Changes to an antibody Fv against a Clostridium RinA-family phage transcriptional regulator

Target, the RinA-family regulator: MSKKDDKKFKLTEYTLYNYSSLDVIINNLLLDIEDLQNDITIKASTFEEAIHTNDFRSSVENEVIRRDEKVNVRIKELDAERRCKSNLKRKIDGALTVLTKIELDLVKLRYFSKEKKTWIAVSSELGFDKDHCIKMRNNIIDKLSSLIYP

Starting antibody Fv: VH: QVQLLESGGKLVKPGGSLRLSCAASGFTIGEYDMIWIRQAPGKGLEWISYIETEYDLQIYADSLMGRFTISRDNAKNSLYLQMNSLRTEDTAVYYCARLTEIITSSGEPYPSLVHWGQGTLVTVSS VL: DIVMTQSPLSLPVTPGEPASISCRSSQSLVDYRGRTALEWYLQKPGQSPQLLIYLASNRFSGVPDRFSGSGSGTDFTLKISRVEAEDAGVYYCMQNLRVKGTFGGGTKVEIK

In silico complex, binder last:
């Protein structure tokens, strides 16, 4: 196995170990974006009220503008991260379509389960000898790495 | 008695969005893998989306990447398909189906598309 | 994707006569347990599909014994020993080996 192929293999395993948390991460990013968007809406309404009272000074207007710019930048950063995680999830989901159902069962037991199962536990649940499960794993990772990280 | 009832199919313009629903009765939807399958008029069956029970895997046919989202609401016992950026090629009857384990003669379970809804028609036309 | 190819596309049959439908997969459908994940479905006019045969040769519950499936590896056949009027419709084979299933193009059986 080349040094490049070994890196892709390990990266693919890391990606699969972290797959089950992607939905939670994506949803939390969405909630954070919504919270910041609500802050902007509230501030815009308050700013319009304050302007009508003729109490604003240039320093207060500048501080509101600076805070809105910072919030908008943060929204863009969170949205970029959300899209990145969503794209990764869709790449993994697409790659999983090439697996057999038994191969998916191995991925679920070894990589997706909350507690990492030993190869003895995986082989017992699947009903294959341990060395065959490890051979299946190598084939699965080789297939998935070429689809997720071409 | 296991029943699946799709709804929400209607005429939409290209580029539009539509959400399909599949109401389940006689079983708890969160306990079974569910699949959306579509059939364009006069054409064959196409597997399009899958949602897995244990880890909530959401898997799509490659041709649909990014436009459709499968989800479920266990409180309403319903499956959904959110369809965005609709194209005329998406015109079809959409079926929801439940993967049901058949117990084979050896006692090994085998999941298959045993239960289907009646379908709901989506037409994408200007 | 595993490509499923059916023939013929259309099959007119006289009532009481046998019918035979062929399905070919682009890859073996034998899984790690030695089972052949090939299924046959019937879609009667105006209805949703219904399962007829699973694991290449097993009749699903309630399916008449005039239906039989055979084949292994990549070549499969559905036979109807004596076609009845209620058998009219479109027959699909499907591979259920992979997470993503794929259907054949269908065979329309018409009663003459």
């Amino acid at each position: 196995m080349s040094k490049k192929d070994d890196k892709k293999f390990k990266l693919t395993e890391y990606t699969l170990y972290n797959y089950s948390s992607l939905d939670v991460i994506i949803n939390n990013l969405l909630l954070d974006i919504e919270d910041l968007q609500n802050d902007i809406t509230i501030k815009a309404s308050t700013f319009e009220e304050a302007i009508h009272t003729n109490d604003f000074r240039s320093s207060v207007e500048n501080e509101v503008i600076r805070r809105d710019e910072k919030v908008n930048v943060r929204i863009k950063e969170l949205d970029a991260e959300r899209r990145c995680k969503s794209n990764l999830k869709r790449k993994i989901d697409g790659a999983l379509t090439v697996l057999t159902k038994i191969e998916l069962d191995l991925v679920k037991l070894r990589y997706f389960s909350k507690e990492k199962k030993t190869w003895i536990a995986v082989s017992s649940e699947l009903g294959f000898d341990k060395d065959h499960c490890i051979k299946m794993r190598n084939n699965i990772i080789d297939k998935l790495s070429s689809l997720i990280y071409p | 008695q296991v029943q699946l009832l799709e709804s929400g199919g209607k005429l939409v313009k290209p580029g539009g969005s539509l959400r399909l629903s599949c109401a389940a009765s006689g079983f708890t939807i969160g306990e079974y893998d569910m699949i959306w399958i579509r059939q364009a008029p006069g054409k064959g069956l196409e597997w399009i989306s899958y949602i897995e029970t244990e880890y909530d895997l959401q898997i799509y046919a490659d041709s649909l990447m990014g436009r459709f989202t499968i989800s479920r609401d266990n409180a309403k016992n319903s499956l959904y398909l959110q369809m965005n950026s609709l194209r005329t090629e998406d015109t079809a009857v959409y079926y929801c189906a439940r993967l049901t384990e058949i117990i084979t003669s050896s006692g090994e379970p085998y999941p298959s598309l045993v239960h289907w809804g009646q379908g709901t028609l989506v037409t994408v036309s200007s | 994707d595993i490509v499923m190819t059916q023939s013929p596309l259309s099959l007119p049959v006289t009532p009481g006569e046998p019918a035979s439908i062929s399905c070919r997969s682009s890859q073996s459908l034998v899984d790690y347990r030695g089972r052949t994940a090939l299924e046959w479905y019937l879609q009667k006019p105006g209805q949703s599909p219904q399962l007829l045969i699973y694991l290449a040769s097993n009749r699903f519950s309630g399916v008449p014994d005039r239906f039989s499936g055979s084949g292994s590896g990549t070549d499969f056949t559905l036979k109807i020993s004596r076609v009845e009027a209620e058998d009219a419709g479109v027959y699909y084979c499907m591979q259920n080996l992979r997470v993503k299933g794929t259907f054949g193009g269908g065979t329309k059986v018409e009663i003459k």

The site was mostly helical, with a loop at target Leu99 and Thr100. Light CDR-L3 made backbone hydrogen bonds with target Leu99 and Lys101, while light CDR-L1 covered target Ile102 and Phe128. Heavy CDR-H2 lay against target Leu104, Lys108 and Phe112, with heavy Glu52 and Glu54 forming salt bridges to that lysine.

Residues are numbered sequentially along each chain, not by an antibody scheme. All structures and outcomes here were computed, and none was measured in an experiment. Each step made one change to the reference, the best design up to that point, and was compared with it.

Step 1, heavy Pro111Gly, was predicted to be harmless. This CDR-H3 proline only grazed target Lys101, and glycine did the same. The rigid ring appeared to contribute little at this edge of the interface, and the starting design remained the reference.

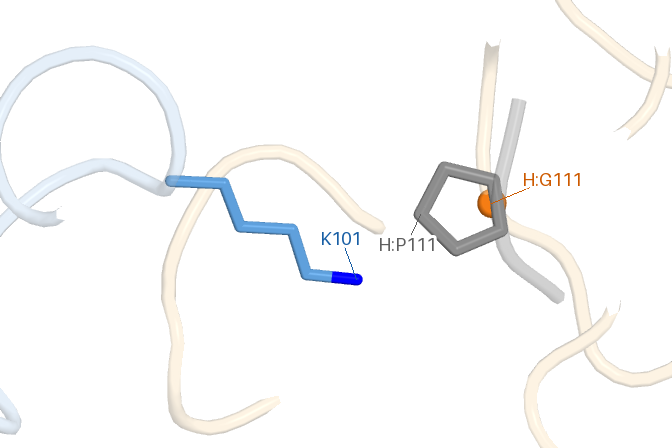
Heavy Pro111Gly near target Lys101, with the old side chain in gray, the new one in orange and target residues in blue. These views use one predicted model apiece and draw its polar contacts as dashes; some don't hold up in repeat predictions, and the text doesn't count them.

Step 2, light Arg98Val, left predicted affinity about the same. In CDR-L3, the arginine had rested against target Val98 and Leu99 and hydrogen-bonded to the backbone of target Val98. Valine gave up that bond but extended the packing to target Thr100, while heavy Ile59 lost contact with target Thr97. The gains and losses may have cancelled, and the change was not kept.

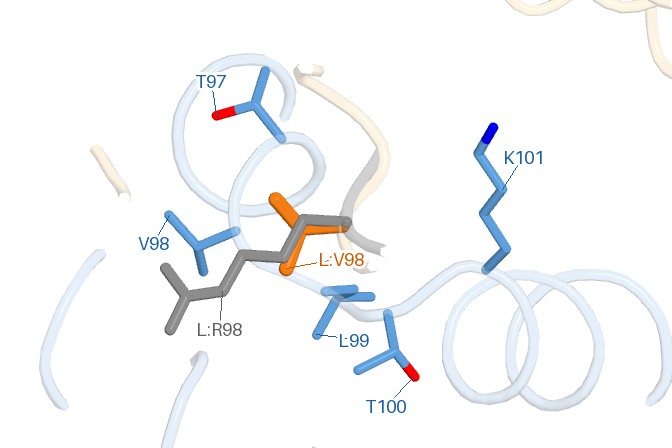
Light Arg98Val beside the target stretch from Thr97 to Lys101.

Step 3, heavy Gln58Arg, ranked higher. The CDR-H2 glutamine had brushed target Lys89 and Asp93, and arginine brushed only the aspartate. Elsewhere, the salt bridge between heavy Glu54 and target Lys108 was lost. A positive charge near target Asp93 may have been favorable, but no new salt bridge appeared, and the contacts alone did not explain the gain. This design became the reference.

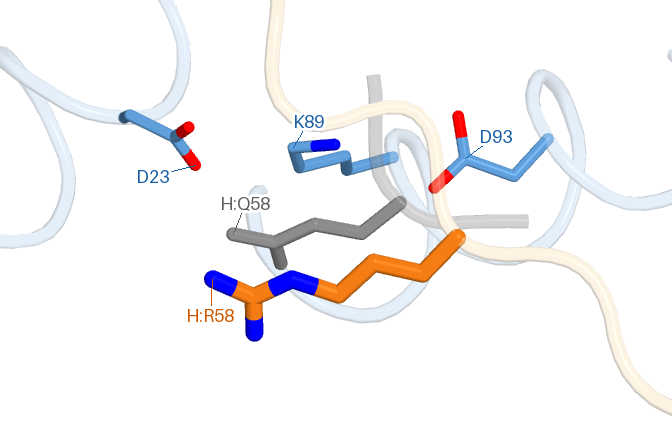
Heavy Gln58Arg with target Asp23, Lys89 and Asp93.

In step 4, light Arg33Lys ranked level with the new reference. Both side chains reached from CDR-L1 to lie against target Ile102 and Phe128 and hydrogen-bond to the backbone of target Leu126. Each offers a long aliphatic stem ending in a hydrogen-bond donor, which probably made them interchangeable. Arginine stayed.

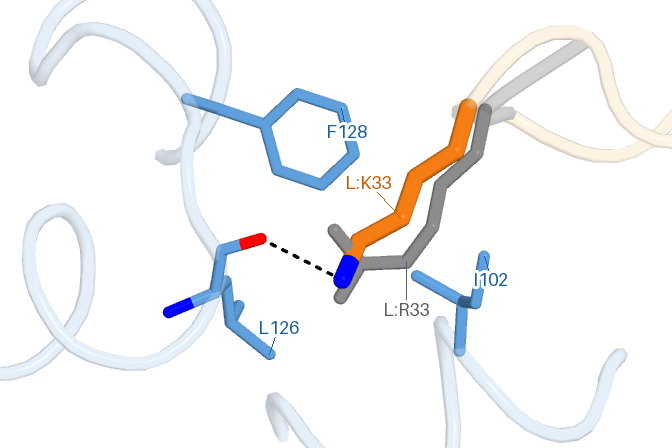
Light Arg33Lys with target Ile102, Leu126 and Phe128.

With light Asp31Met in step 5, predicted affinity decreased sharply. The CDR-L1 aspartate had sat against target Ile102. The methionine variant could not be placed on the target with confidence, so there were no reliable new contacts to explain the loss. It was discarded.

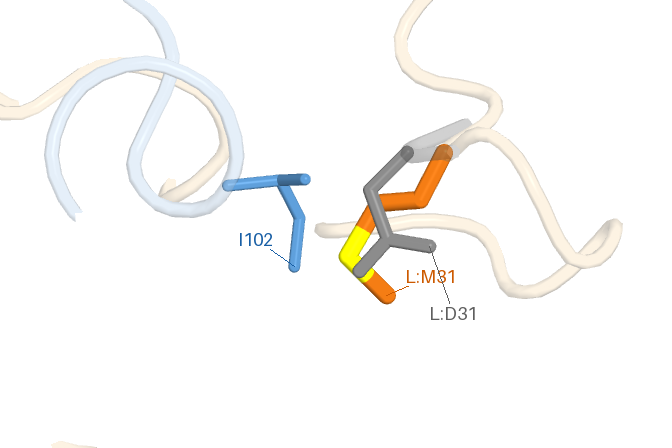
Light Asp31Met and target Ile102.

Step 6, light Asp31Tyr, was far inferior by the score. Tyrosine still touched target Ile102, but the neighboring light Tyr32 lost its hydrogen bond to target Glu103 and its packing against target Glu103 and Met136. Both replacements at light position 31 were larger and uncharged, suggesting that the small size or charge of aspartate helped hold the loop in place. Aspartate was retained.

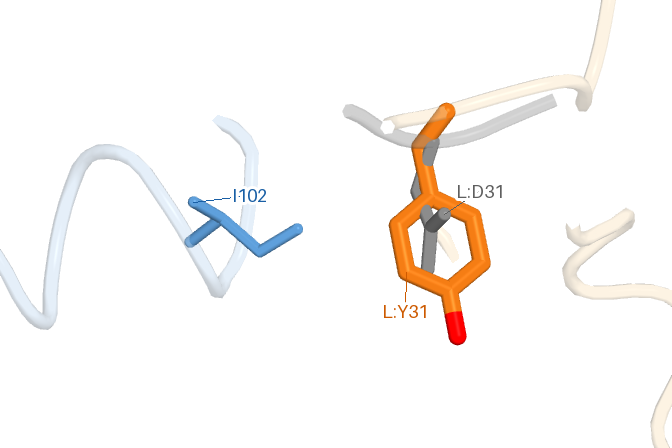
Light Asp31Tyr and target Ile102.

Light Leu97Val, in step 7, was expected to reduce affinity. The backbone hydrogen bond between this CDR-L3 residue and target Lys101 survived, but the contact with target Thr100 disappeared. Valine, one carbon shorter, probably could not reach as far. The change was dropped.

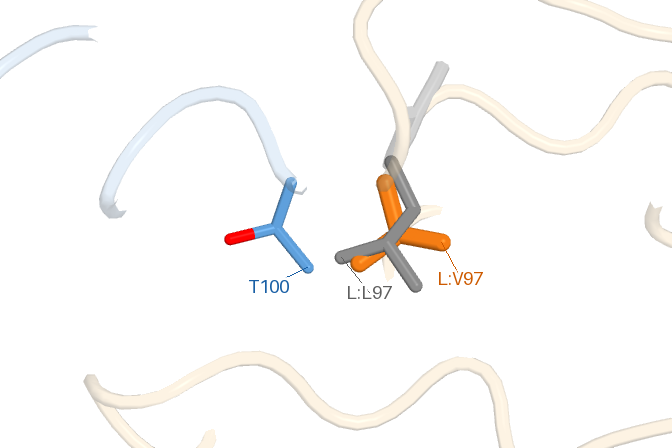
Light Leu97Val beside target Thr100.

Step 8, light Arg98Ile, ranked much lower. In the current reference the arginine lay against target Val98 alone, whereas isoleucine also met target Leu99 and Thr100. The contacts did not account for the loss, especially since valine had touched the same residues without penalty. The extra bulk may have mattered, although valine had been tried on a different reference. Arginine remained.

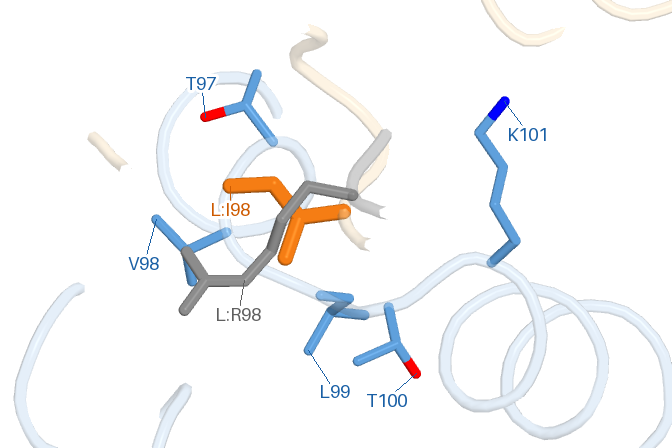
Light Arg98Ile alongside target Thr97, Val98, Leu99, Thr100 and Lys101.

In step 9, light Leu97Tyr was predicted to be very harmful. Tyrosine preserved both the packing against target Thr100 and the backbone bond with target Lys101, but the antibody shifted on the target, possibly to accommodate the ring. With the smaller valine also disfavored, leucine seemed the best fit of the three and was kept.

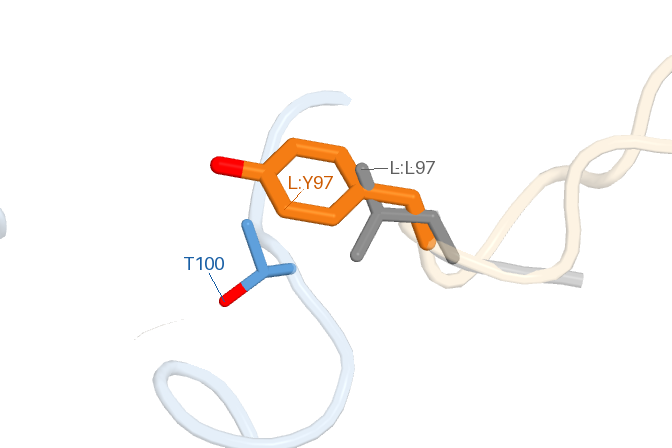
Light Leu97Tyr beside target Thr100.

Step 10, heavy Tyr55Ser, was expected to reduce affinity greatly. This CDR-H2 tyrosine had pressed against target Ser20, Lys108 and Phe112 and hydrogen-bonded to the backbone of target Phe112 and Ser113. Serine made no lasting contact with the target. A hydroxyl was apparently of little use without the reach and surface of the ring, and the change was set aside.

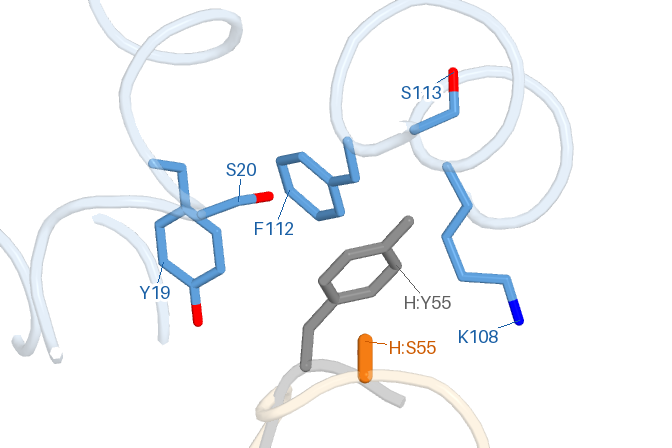
Heavy Tyr55Ser with target Tyr19, Ser20, Lys108, Phe112 and Ser113.

Heavy Tyr55Lys ranked lower in step 11. Of the tyrosine's contacts, lysine kept only the packing against target Phe112, while heavy Leu57 gained a contact with target Lys108. The long lysine stem may have replaced part of the ring's surface, which would fit a milder loss than with serine. Tyrosine stayed.

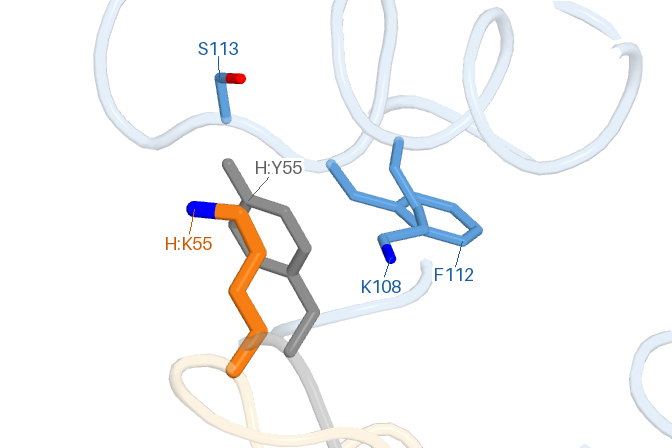
Heavy Tyr55Lys near target Lys108, Phe112 and Ser113, with the old binder laid onto the new pose.

Step 12, heavy Leu99Ile, was about equal by the score. The CDR-H3 leucine had only skimmed target Lys101, and isoleucine had no consistent target contact. Light Lys100 also lost its contact with target Thr97, at no evident cost. The heavy position seemed peripheral, and the reference stood.

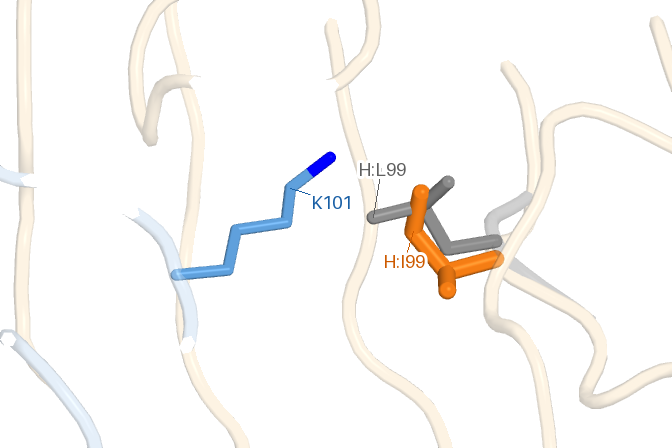
Heavy Leu99Ile near target Lys101.

With heavy Arg58Ala in step 13, predicted affinity decreased. Both residues made only marginal contact with target Asp93, and light Arg98 even gained a backbone hydrogen bond to target Lys101, so the contacts gave no clear reason. Arginine had now outranked both glutamine and alanine, consistent with a longer-range attraction to the aspartate. It was carried forward.

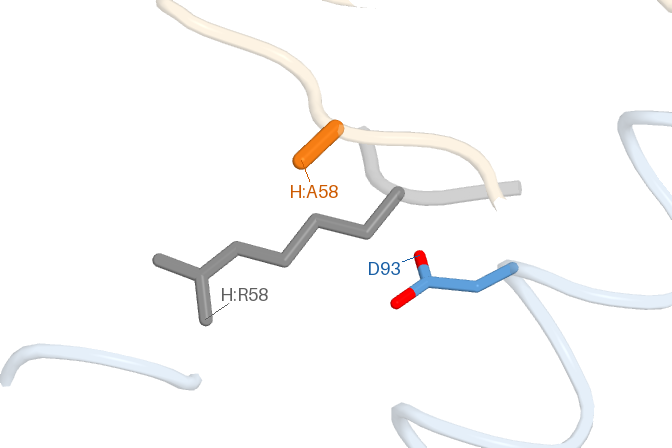
Heavy Arg58Ala and target Asp93.

Step 14, heavy Leu57Ile, was expected to enhance affinity. In the reference, this CDR-H2 leucine lay against target Asp93, Leu96 and Leu104. Isoleucine held those contacts and added target Tyr19. Heavy Glu54 regained its salt bridge with target Lys108, although heavy Arg58 came close to the like charge of target Lys89. Branching nearer the backbone may have seated the loop better against this largely hydrophobic patch. The change was kept.

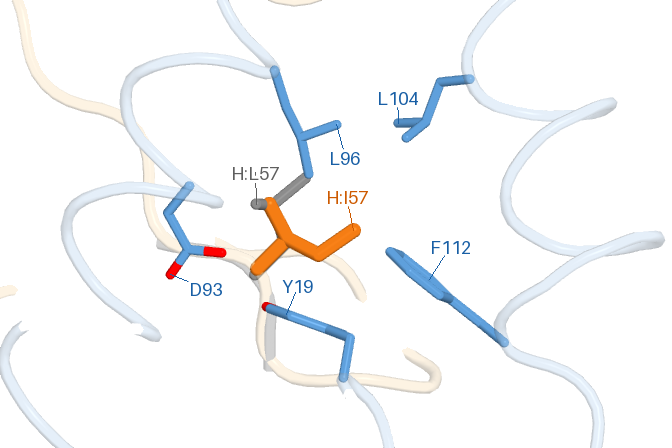
Heavy Leu57Ile among target Tyr19, Asp93, Leu96, Leu104 and Phe112.

The best design overall carried heavy Leu57Ile and heavy Gln58Arg, with the light chain unchanged. It ranked far higher than the start, and its interface was predicted with confidence.

Final design: VH: QVQLLESGGKLVKPGGSLRLSCAASGFTIGEYDMIWIRQAPGKGLEWISYIETEYDIRIYADSLMGRFTISRDNAKNSLYLQMNSLRTEDTAVYYCARLTEIITSSGEPYPSLVHWGQGTLVTVSS VL: DIVMTQSPLSLPVTPGEPASISCRSSQSLVDYRGRTALEWYLQKPGQSPQLLIYLASNRFSGVPDRFSGSGSGTDFTLKISRVEAEDAGVYYCMQNLRVKGTFGGGTKVEIK

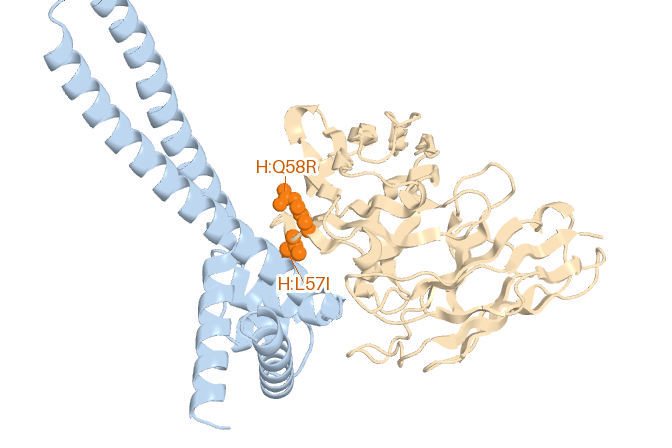
The whole final complex, with the target in pale blue, the binder in pale orange and side chains that differ from the start as orange spheres.

On the heavy chain, the predictions favored a CDR-H2 with an aromatic tyrosine at 55 against target Lys108 and Phe112, isoleucine at 57 against target Tyr19, Leu96 and Leu104, and arginine at 58 near target Asp93. Heavy Glu52 and Glu54 paired with target Lys108, though neither was varied.

On the light chain, they favored a small acidic residue at 31, beside the light Tyr32 that bonded to target Glu103, and either arginine or lysine at 33. Leucine at light 97 suited target Thr100, within a CDR-L3 whose backbone paired with target Leu99 and Lys101. The predictions argued against bulky uncharged residues at light 31, valine or tyrosine at light 97, isoleucine at light 98, and removing the ring at heavy 55 or the arginine at heavy 58.